The target was 220_t:CDS:1 from Funneliformis, possibly a single domain of that protein.

Target sequence: MNRQRNNRAANNQNRRDRVVERDNLVANINRARIFPPYVQNPNRILSLLRRNSRRPKRKYHGYDLIYVITKEEARIHNHVTDDIIVRNVANVLWRESTRGQKEQYISLARDVNYLI

Starting binder sequence: MSVYTAEDFKRALQKVFKRVGLNLKVESVEIYDMEFKNGSVSYELLVMAKDEDGMDVALKVQLEQKPNNPDIFRVYIEGAGIKKSFEIKLPVQ

This is the structural model for those sequences.
């Protein structure tokens, strides 16, 4: 039995499967709820951020906000909770977003940071 | 006082990633914060990159200028399972 060869083939298939899963979520996530973010209340957003990570006295960036919004959408509406997939989808959404779309999140992050 | 652009950081980080053994292609840099304190500047960046598999990676990068060597920055990187620190040289403007 060639365990090393089987592990390499399985690892390559796992990488391709993750790319497919990422692409599927990118295609299916409801962008109308991401841009603009459907959650506009800074206190609600802060609650989501703290549930995701307990980091007191931290400055949040617009990217942090798109990640938690994407995570919540993926969980509720797409039934995807794999953090590797969800985080990569948020990265794609941030990379592909316009300056104006990023400003929606940057401005909201400023409001959130005022509360902490 | 030296003011660096996102493009300055992109070029510098791409070279340093190769040097420190990070196999990442830098796609963009966004400067989220700049602070001037005690004659030194510090930056907080969001760096978007691609890994060997073409997956999008986000890195939080902090750069702290050394007080006595203004062309030297201490760099802290976190994200995508990566946690590294090192020094880089940026041209003084």
């Amino acid at each position: 039995m060639n365990r090393q060869r089987n592990n390499r083939a399985a690892n390559n298939q796992n990488r391709r499967d993750r790319v497919v899963e990422r692409d599927n979520l990118v295609a299916n996530i409801n962008r109308a709820r991401i841009f603009p973010p459907y959650v506009q209340n800074p206190n609600r957003i802060l609650s989501l951020l703290r549930r995701n990570s307990r980091r007191p006295k931290r400055k949040y960036h617009g990217y942090d906000l798109i990640y938690v919004i994407t995570k919540e959408e993926a969980r509720i509406h797409n039934h995807v909770t794999d953090d590797i997939i969800v985080r990569n989808v948020a990265n794609v959404l941030w990379r592909e977003s316009t300056r104006g779309q990023k400003e929606q999140y940057i401005s909201l992050a400023r409001d959130v940071n005022y509360l902490i | 006082m030296s003011v660096y652009t996102a493009e300055d950081f992109k070029r510098a980080l791409q070279k340093v990633f190769k040097r420190v053994g990070l196999n990442l292609k830098v796609e963009s840099v966004e400067i989220y914060d700049m602070e001037f304190k005690n004659g030194s500047v510090s930056y907080e960046l969001l760096v978007m990159a691609k890994d060997e598999d073409g997956m999008d990676v986000a890195l939080k990068v902090q750069l702290e200028q050394k007080p006595n060597n203004p062309d030297i920055f201490r760099v802290y990187i976190e994200g995508a399972g990566i946690k590294k620190s090192f020094e880089i040289k940026l041209p003084v403007q």

All structures and binding outcomes here are predictions from modeled interfaces, not measurements.

## Design 1: E44L/G54M/M55G

E44L/G54M/M55G greatly underperformed the starting binder in silico, so that binder remained the template, the running best on which edits were made. In the template's third strand, M55 packed against target V19, R22 and N88, whereas binder E44 and G54 only grazed target H61 and R22, respectively. The variant could not be placed reliably on the target. Losing the methionine's packing was a plausible cause, although the three edits were not separated.

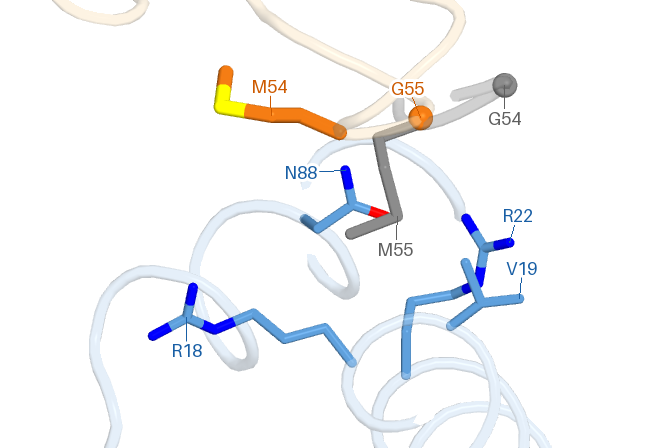
Binder edits M55G and G54M, overlaid on the template's pose near target R18, V19, R22 and N88, with old side chains gray, new ones orange and target residues blue. Dashes in these pictures mark polar contacts in a single prediction; the text goes by what most predictions agree on, which may be fewer bonds.

## Design 2: M55E

With M55E alone, predicted affinity decreased sharply. The glutamate formed a salt bridge with target R22 but gave up the methionine's packing. Neighboring binder D56 lost its own bridge to R22, its backbone hydrogen bond to target N88 and its contact with target V92. This suggested that a flexible hydrophobic side chain suited the site better than a second acid competing for R22.

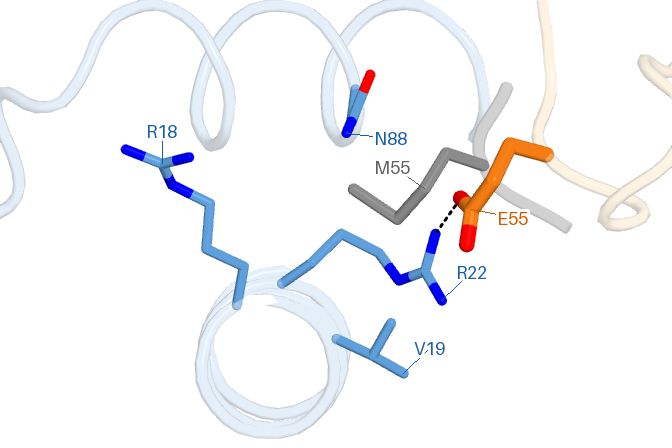
Binder edit M55E with target R18, V19, R22 and N88.

## Design 3: K50D

K50D underperformed the template in silico. On the binder's second strand, it replaced a lysine lying near the like charge of target R95 with an aspartate that paired with that arginine. However, binder D56 lost its salt bridge to target R22 and its packing on target N91. These losses may have outweighed both the new ion pair and new hydrogen bonds to target H61 and Y63.

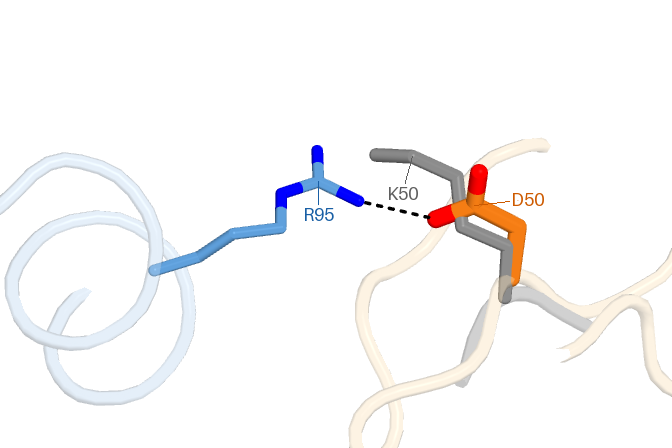
Binder edit K50D with target R95.

## Design 4: V41I/M55A/K60Q

Predicted affinity decreased with V41I/M55A/K60Q. Binder position 41 made no persistent contact with either side chain. Q60 exchanged the lysine's salt bridge to target D64 for hydrogen bonds to target K57 and D64, and binder E78 gained a bridge to target R55. The short A55 scarcely reached target R22, and binder D56 lost the same contacts as in design 2, again suggesting that M55 helped seat this strand.

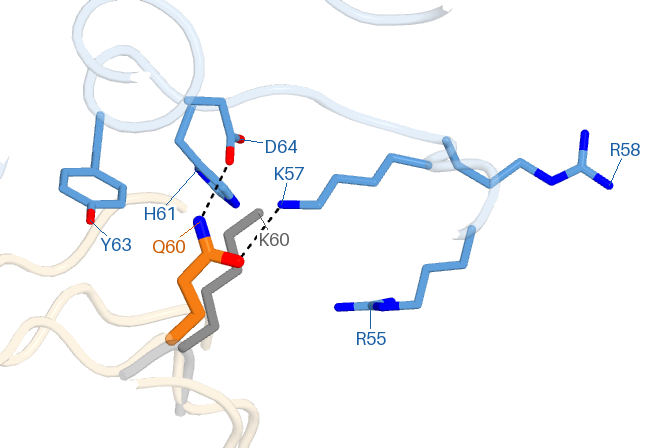
Binder edit K60Q with target R55, K57, R58, H61, Y63 and D64.

## Design 5: M48R/G54A/D56S

M48R/G54A/D56S underperformed by a wide margin in silico and yielded no dependable pose. In the template, M48 rested on target N91 and W94, while D56 bridged target R22 and R95 and hydrogen-bonded through its backbone to target N88 and N91. Removing an acid and adding an arginine beside this basic surface may have been repulsive, but no single edit could be blamed.

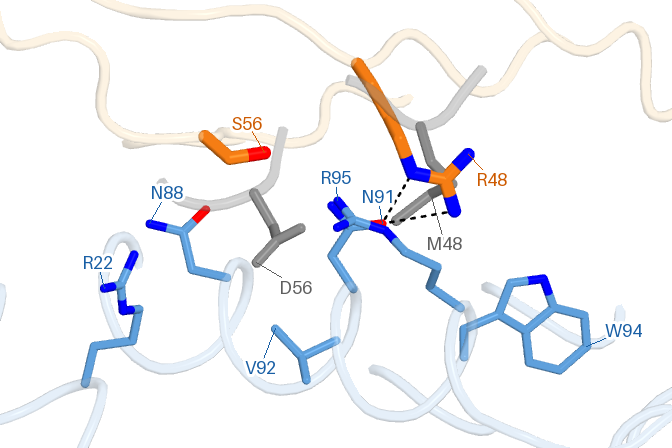
Binder edits D56S and M48R with target R22, N88, N91, V92, W94 and R95.

## Design 6: E30M/L46A/A58V

For E30M/L46A/A58V, predicted affinity fell steeply, and the binding mode was unresolved. All three sites had touched the target's aromatic residues: binder E30 hydrogen-bonded to W94, L46 packed on Y63 and W94, and A58 lay against Y63. Methionine could not replace the carboxylate as an acceptor, alanine offered less packing surface, and the branched valine may have crowded the tyrosine.

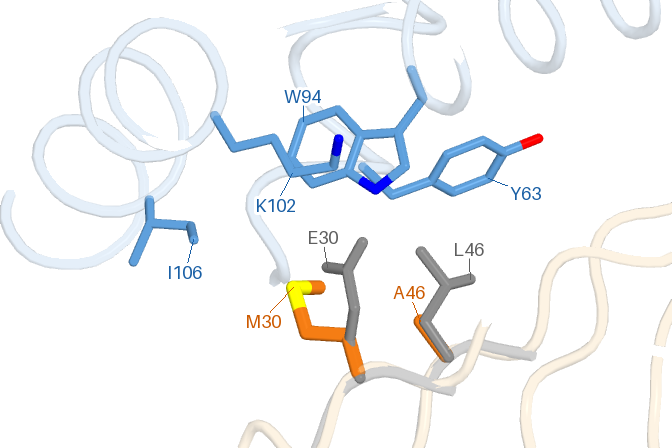
Binder edits E30M and L46A, overlaid on the template's pose near target Y63, W94, K102 and I106.

## Design 7: K50A/A58G/K60R

K50A/A58G/K60R underperformed in silico. Binder A50 removed the charge near target R95 without making a lasting contact, and G58 retained little of the alanine's packing on target Y63. R60 kept the bridge to target D64 and engaged target H61, but sat near the like charge of target K57. Binder D56 again lost its bridge to target R22. Together, these costs apparently exceeded the gains.

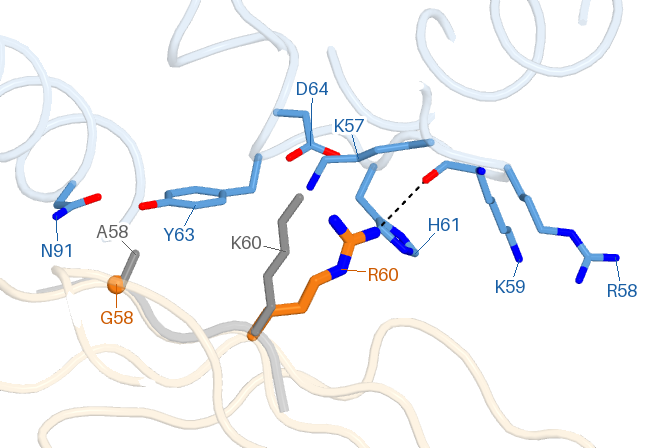
Binder edits K60R and A58G with target K57, R58, K59, H61, Y63, D64 and N91.

## Design 8: Y32W

Y32W outperformed the template in silico and was carried forward. On the binder's first strand, the tyrosine had packed only against target H61, whereas the tryptophan also reached target Y63. The larger ring probably buried more of this aromatic patch, enough to offset lost packing between binder L46 and target W94 and between binder D56 and target N91.

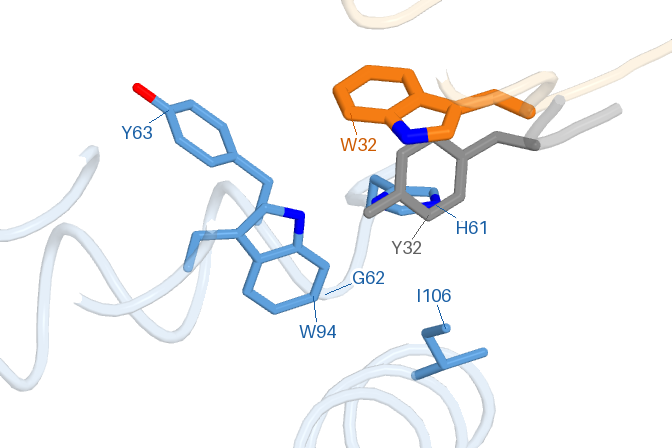
Binder edit Y32W with target H61, G62, Y63, W94 and I106.

## Design 9: W32I/M48S/K50S

W32I/M48S/K50S brought a large decrease in predicted affinity relative to the Y32W template. Binder I32 held target H61, adding a backbone hydrogen bond, but no longer reached target Y63. S48 only brushed target N91, and S50 made no stable contact. The binder shifted, losing the hydrogen bond from E30 to target W94, the bridge from D53 to target R15 and the packing of M55 on target V19. Shrinking three side chains at once may have left the sheet poorly supported.

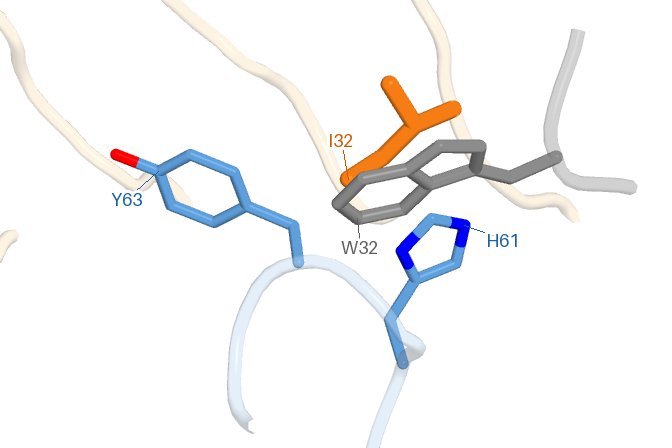
Binder edit W32I with target H61 and Y63.

## Design 10: W32Q/M48L/D56M

With W32Q/M48L/D56M, predicted affinity increased, and this design became the template. Binder Q32 packed on target H61 alone, but L48 extended the packing at its position from target N91 to W94 and R95. M56 gave up the aspartate's two salt bridges, kept the backbone hydrogen bonds to target N88 and N91, and packed on N91 and R95.

Binder E27 now held R95 through a salt bridge and a backbone hydrogen bond, and binder G54 gained a backbone hydrogen bond to target R22. Binder K50 and K60 no longer lay near like charges, although K60 lost its bridge to target D64. Nonpolar packing around R95, with E27 balancing its charge, plausibly explained the gain, but the edits were only assessed together.

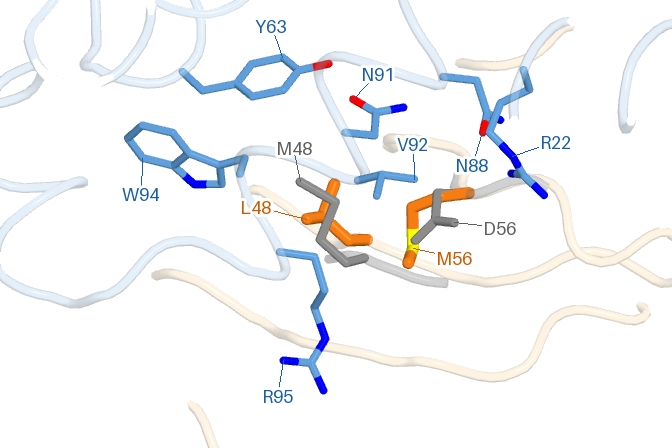
Binder edits D56M and M48L with target R22, Y63, N88, N91, V92, W94 and R95.

## Design 11: D33S/M56N/A58T

D33S/M56N/A58T fell far below the new template in predicted affinity, with no credible complex. Binder D33 had formed a salt bridge with target K59 and a hydrogen bond with target H61, and serine could not supply that charge. N56 was shorter and more polar than the methionine, while T58 added a branch close to target Y63 and N91. Any of these could have contributed.

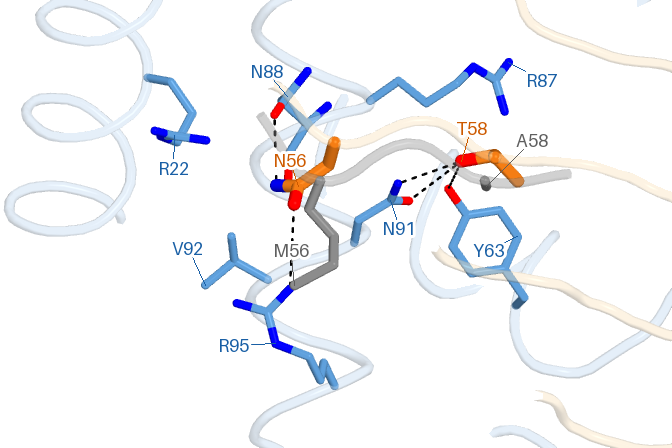
Binder edits M56N and A58T with target R22, Y63, R87, N88, N91, V92 and R95.

## Design 12: M56Q

The single edit M56Q greatly underperformed in silico. Glutamine preserved the backbone hydrogen bonds to target N88 and N91, but packed on N91 and V92 instead of N91 and R95. Binder E27 also lost its backbone hydrogen bond to R95. A neutral amide probably offered neither methionine's nonpolar fit against this arginine nor the charge pairing of the original aspartate.

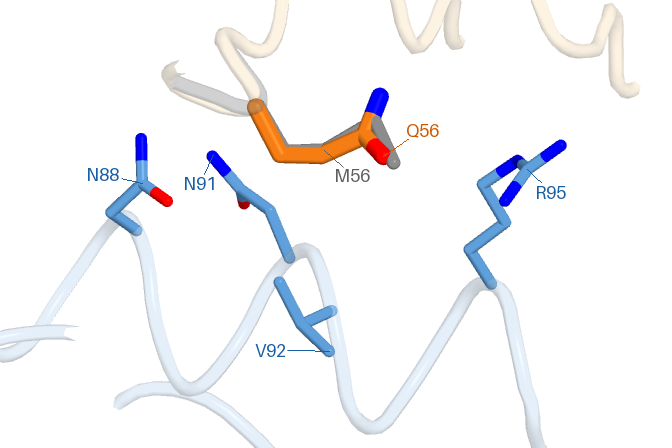
Binder edit M56Q with target N88, N91, V92 and R95.

## Design 13: L48F

Predicted affinity decreased markedly with L48F. Phenylalanine kept the leucine's packing partners and added target Y63. However, binder E27 lost both interactions with target R95, which instead hydrogen-bonded to binder S28, and binder E30 stopped packing on target W94. The bulkier ring thus appeared to disturb its neighbors more than its extra contact helped.

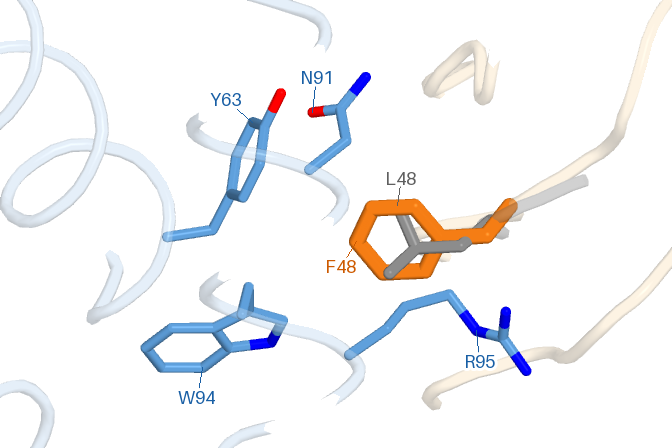
Binder edit L48F with target Y63, N91, W94 and R95.

## Design 14: G54E

G54E left predicted affinity essentially unchanged, and the template was retained. Glycine and glutamate made the same backbone hydrogen bond to target R22. The added side chain found no partner, which was consistent with its neutral effect.

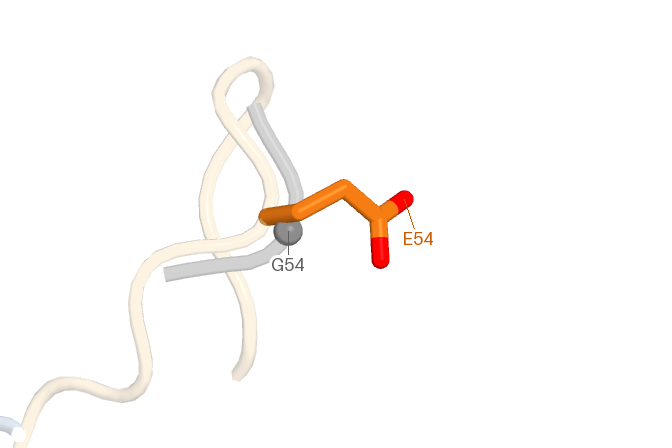
Binder edit G54E, with no target residue near enough to be drawn.

## Design 15: E27L/D33N/D53R

E27L/D33N/D53R underperformed severely in silico, and no reliable pose emerged. The edits removed three binder acids that had formed salt bridges: E27 with target R95, D33 with target K59 and the loop residue D53 with target R15. The last was replaced by a like charge. The result suggested that charge complementarity mattered, without showing which pair mattered most.

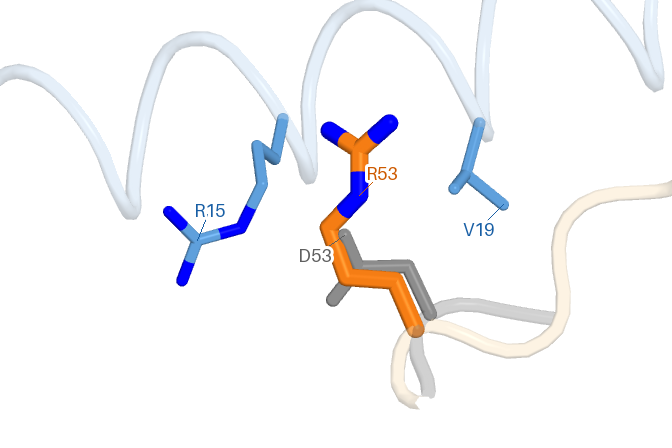
Binder edit D53R, overlaid on the template's pose near target R15 and V19.

## Design 16: E30R

E30R caused a large decrease in predicted affinity and left the pose undetermined. Binder E30 had packed on and hydrogen-bonded to target W94. Arginine could not accept a hydrogen bond from the indole, and it would have brought a positive charge near target K102, so both effects may have contributed.

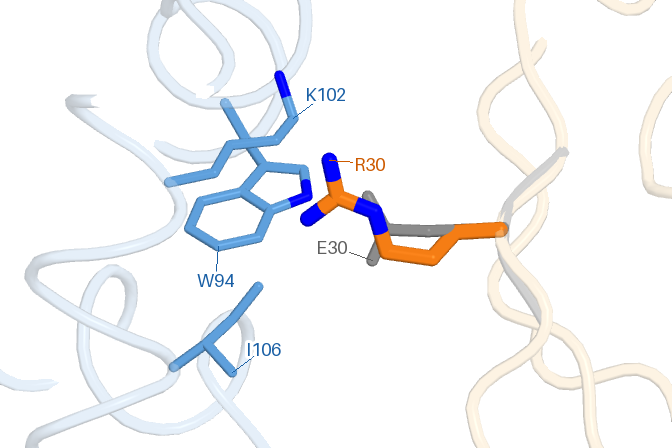
Binder edit E30R, overlaid on the template's pose near target W94, K102 and I106.

## Final design and target preferences

Design 10 was the best overall, differing from the start by Y32Q/M48L/D56M. It far outperformed the starting binder in silico, and its interface was modeled with confidence.

Final binder sequence: MSVYTAEDFKRALQKVFKRVGLNLKVESVEIQDMEFKNGSVSYELLVLAKDEDGMMVALKVQLEQKPNNPDIFRVYIEGAGIKKSFEIKLPVQ

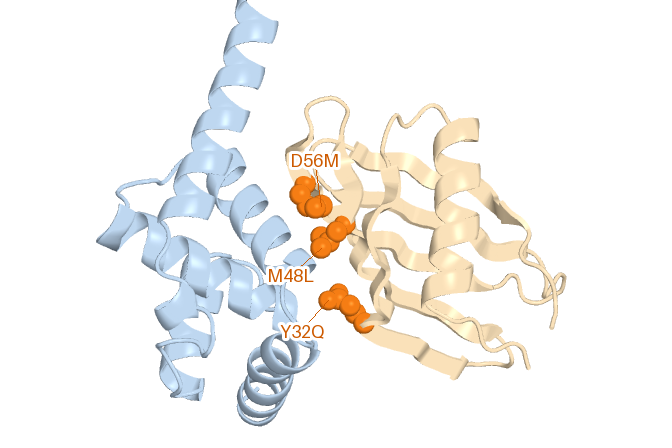
The final complex, with the target pale blue, the binder pale orange and side chains that differ from the start as orange spheres.

The predictions favored a binder sheet with a hydrophobic center: L48 and M56 against target N91 and R95, M55 against target R18, V19, R22 and N88, and L46 against target Y63. The backbone at binder position 56 hydrogen-bonded to target N88 and N91. Around this center, they favored acids at binder positions 27, 30, 33 and 53, facing target R95, W94, K59 and R15, respectively, although only E30 was edited alone. Binder position 32 packed on target H61, where tryptophan outperformed tyrosine in silico and glutamine served in the final combination. Position 54 tolerated glycine or glutamate.

The predictions disfavored phenylalanine at binder position 48, glutamate at 55, glutamine at 56, arginine at 30 and aspartate at 50, as well as combinations that truncated the packing side chains or stripped away the surrounding acids. On this basic surface, a new salt bridge did not raise predicted affinity when it came at the expense of neighboring contacts.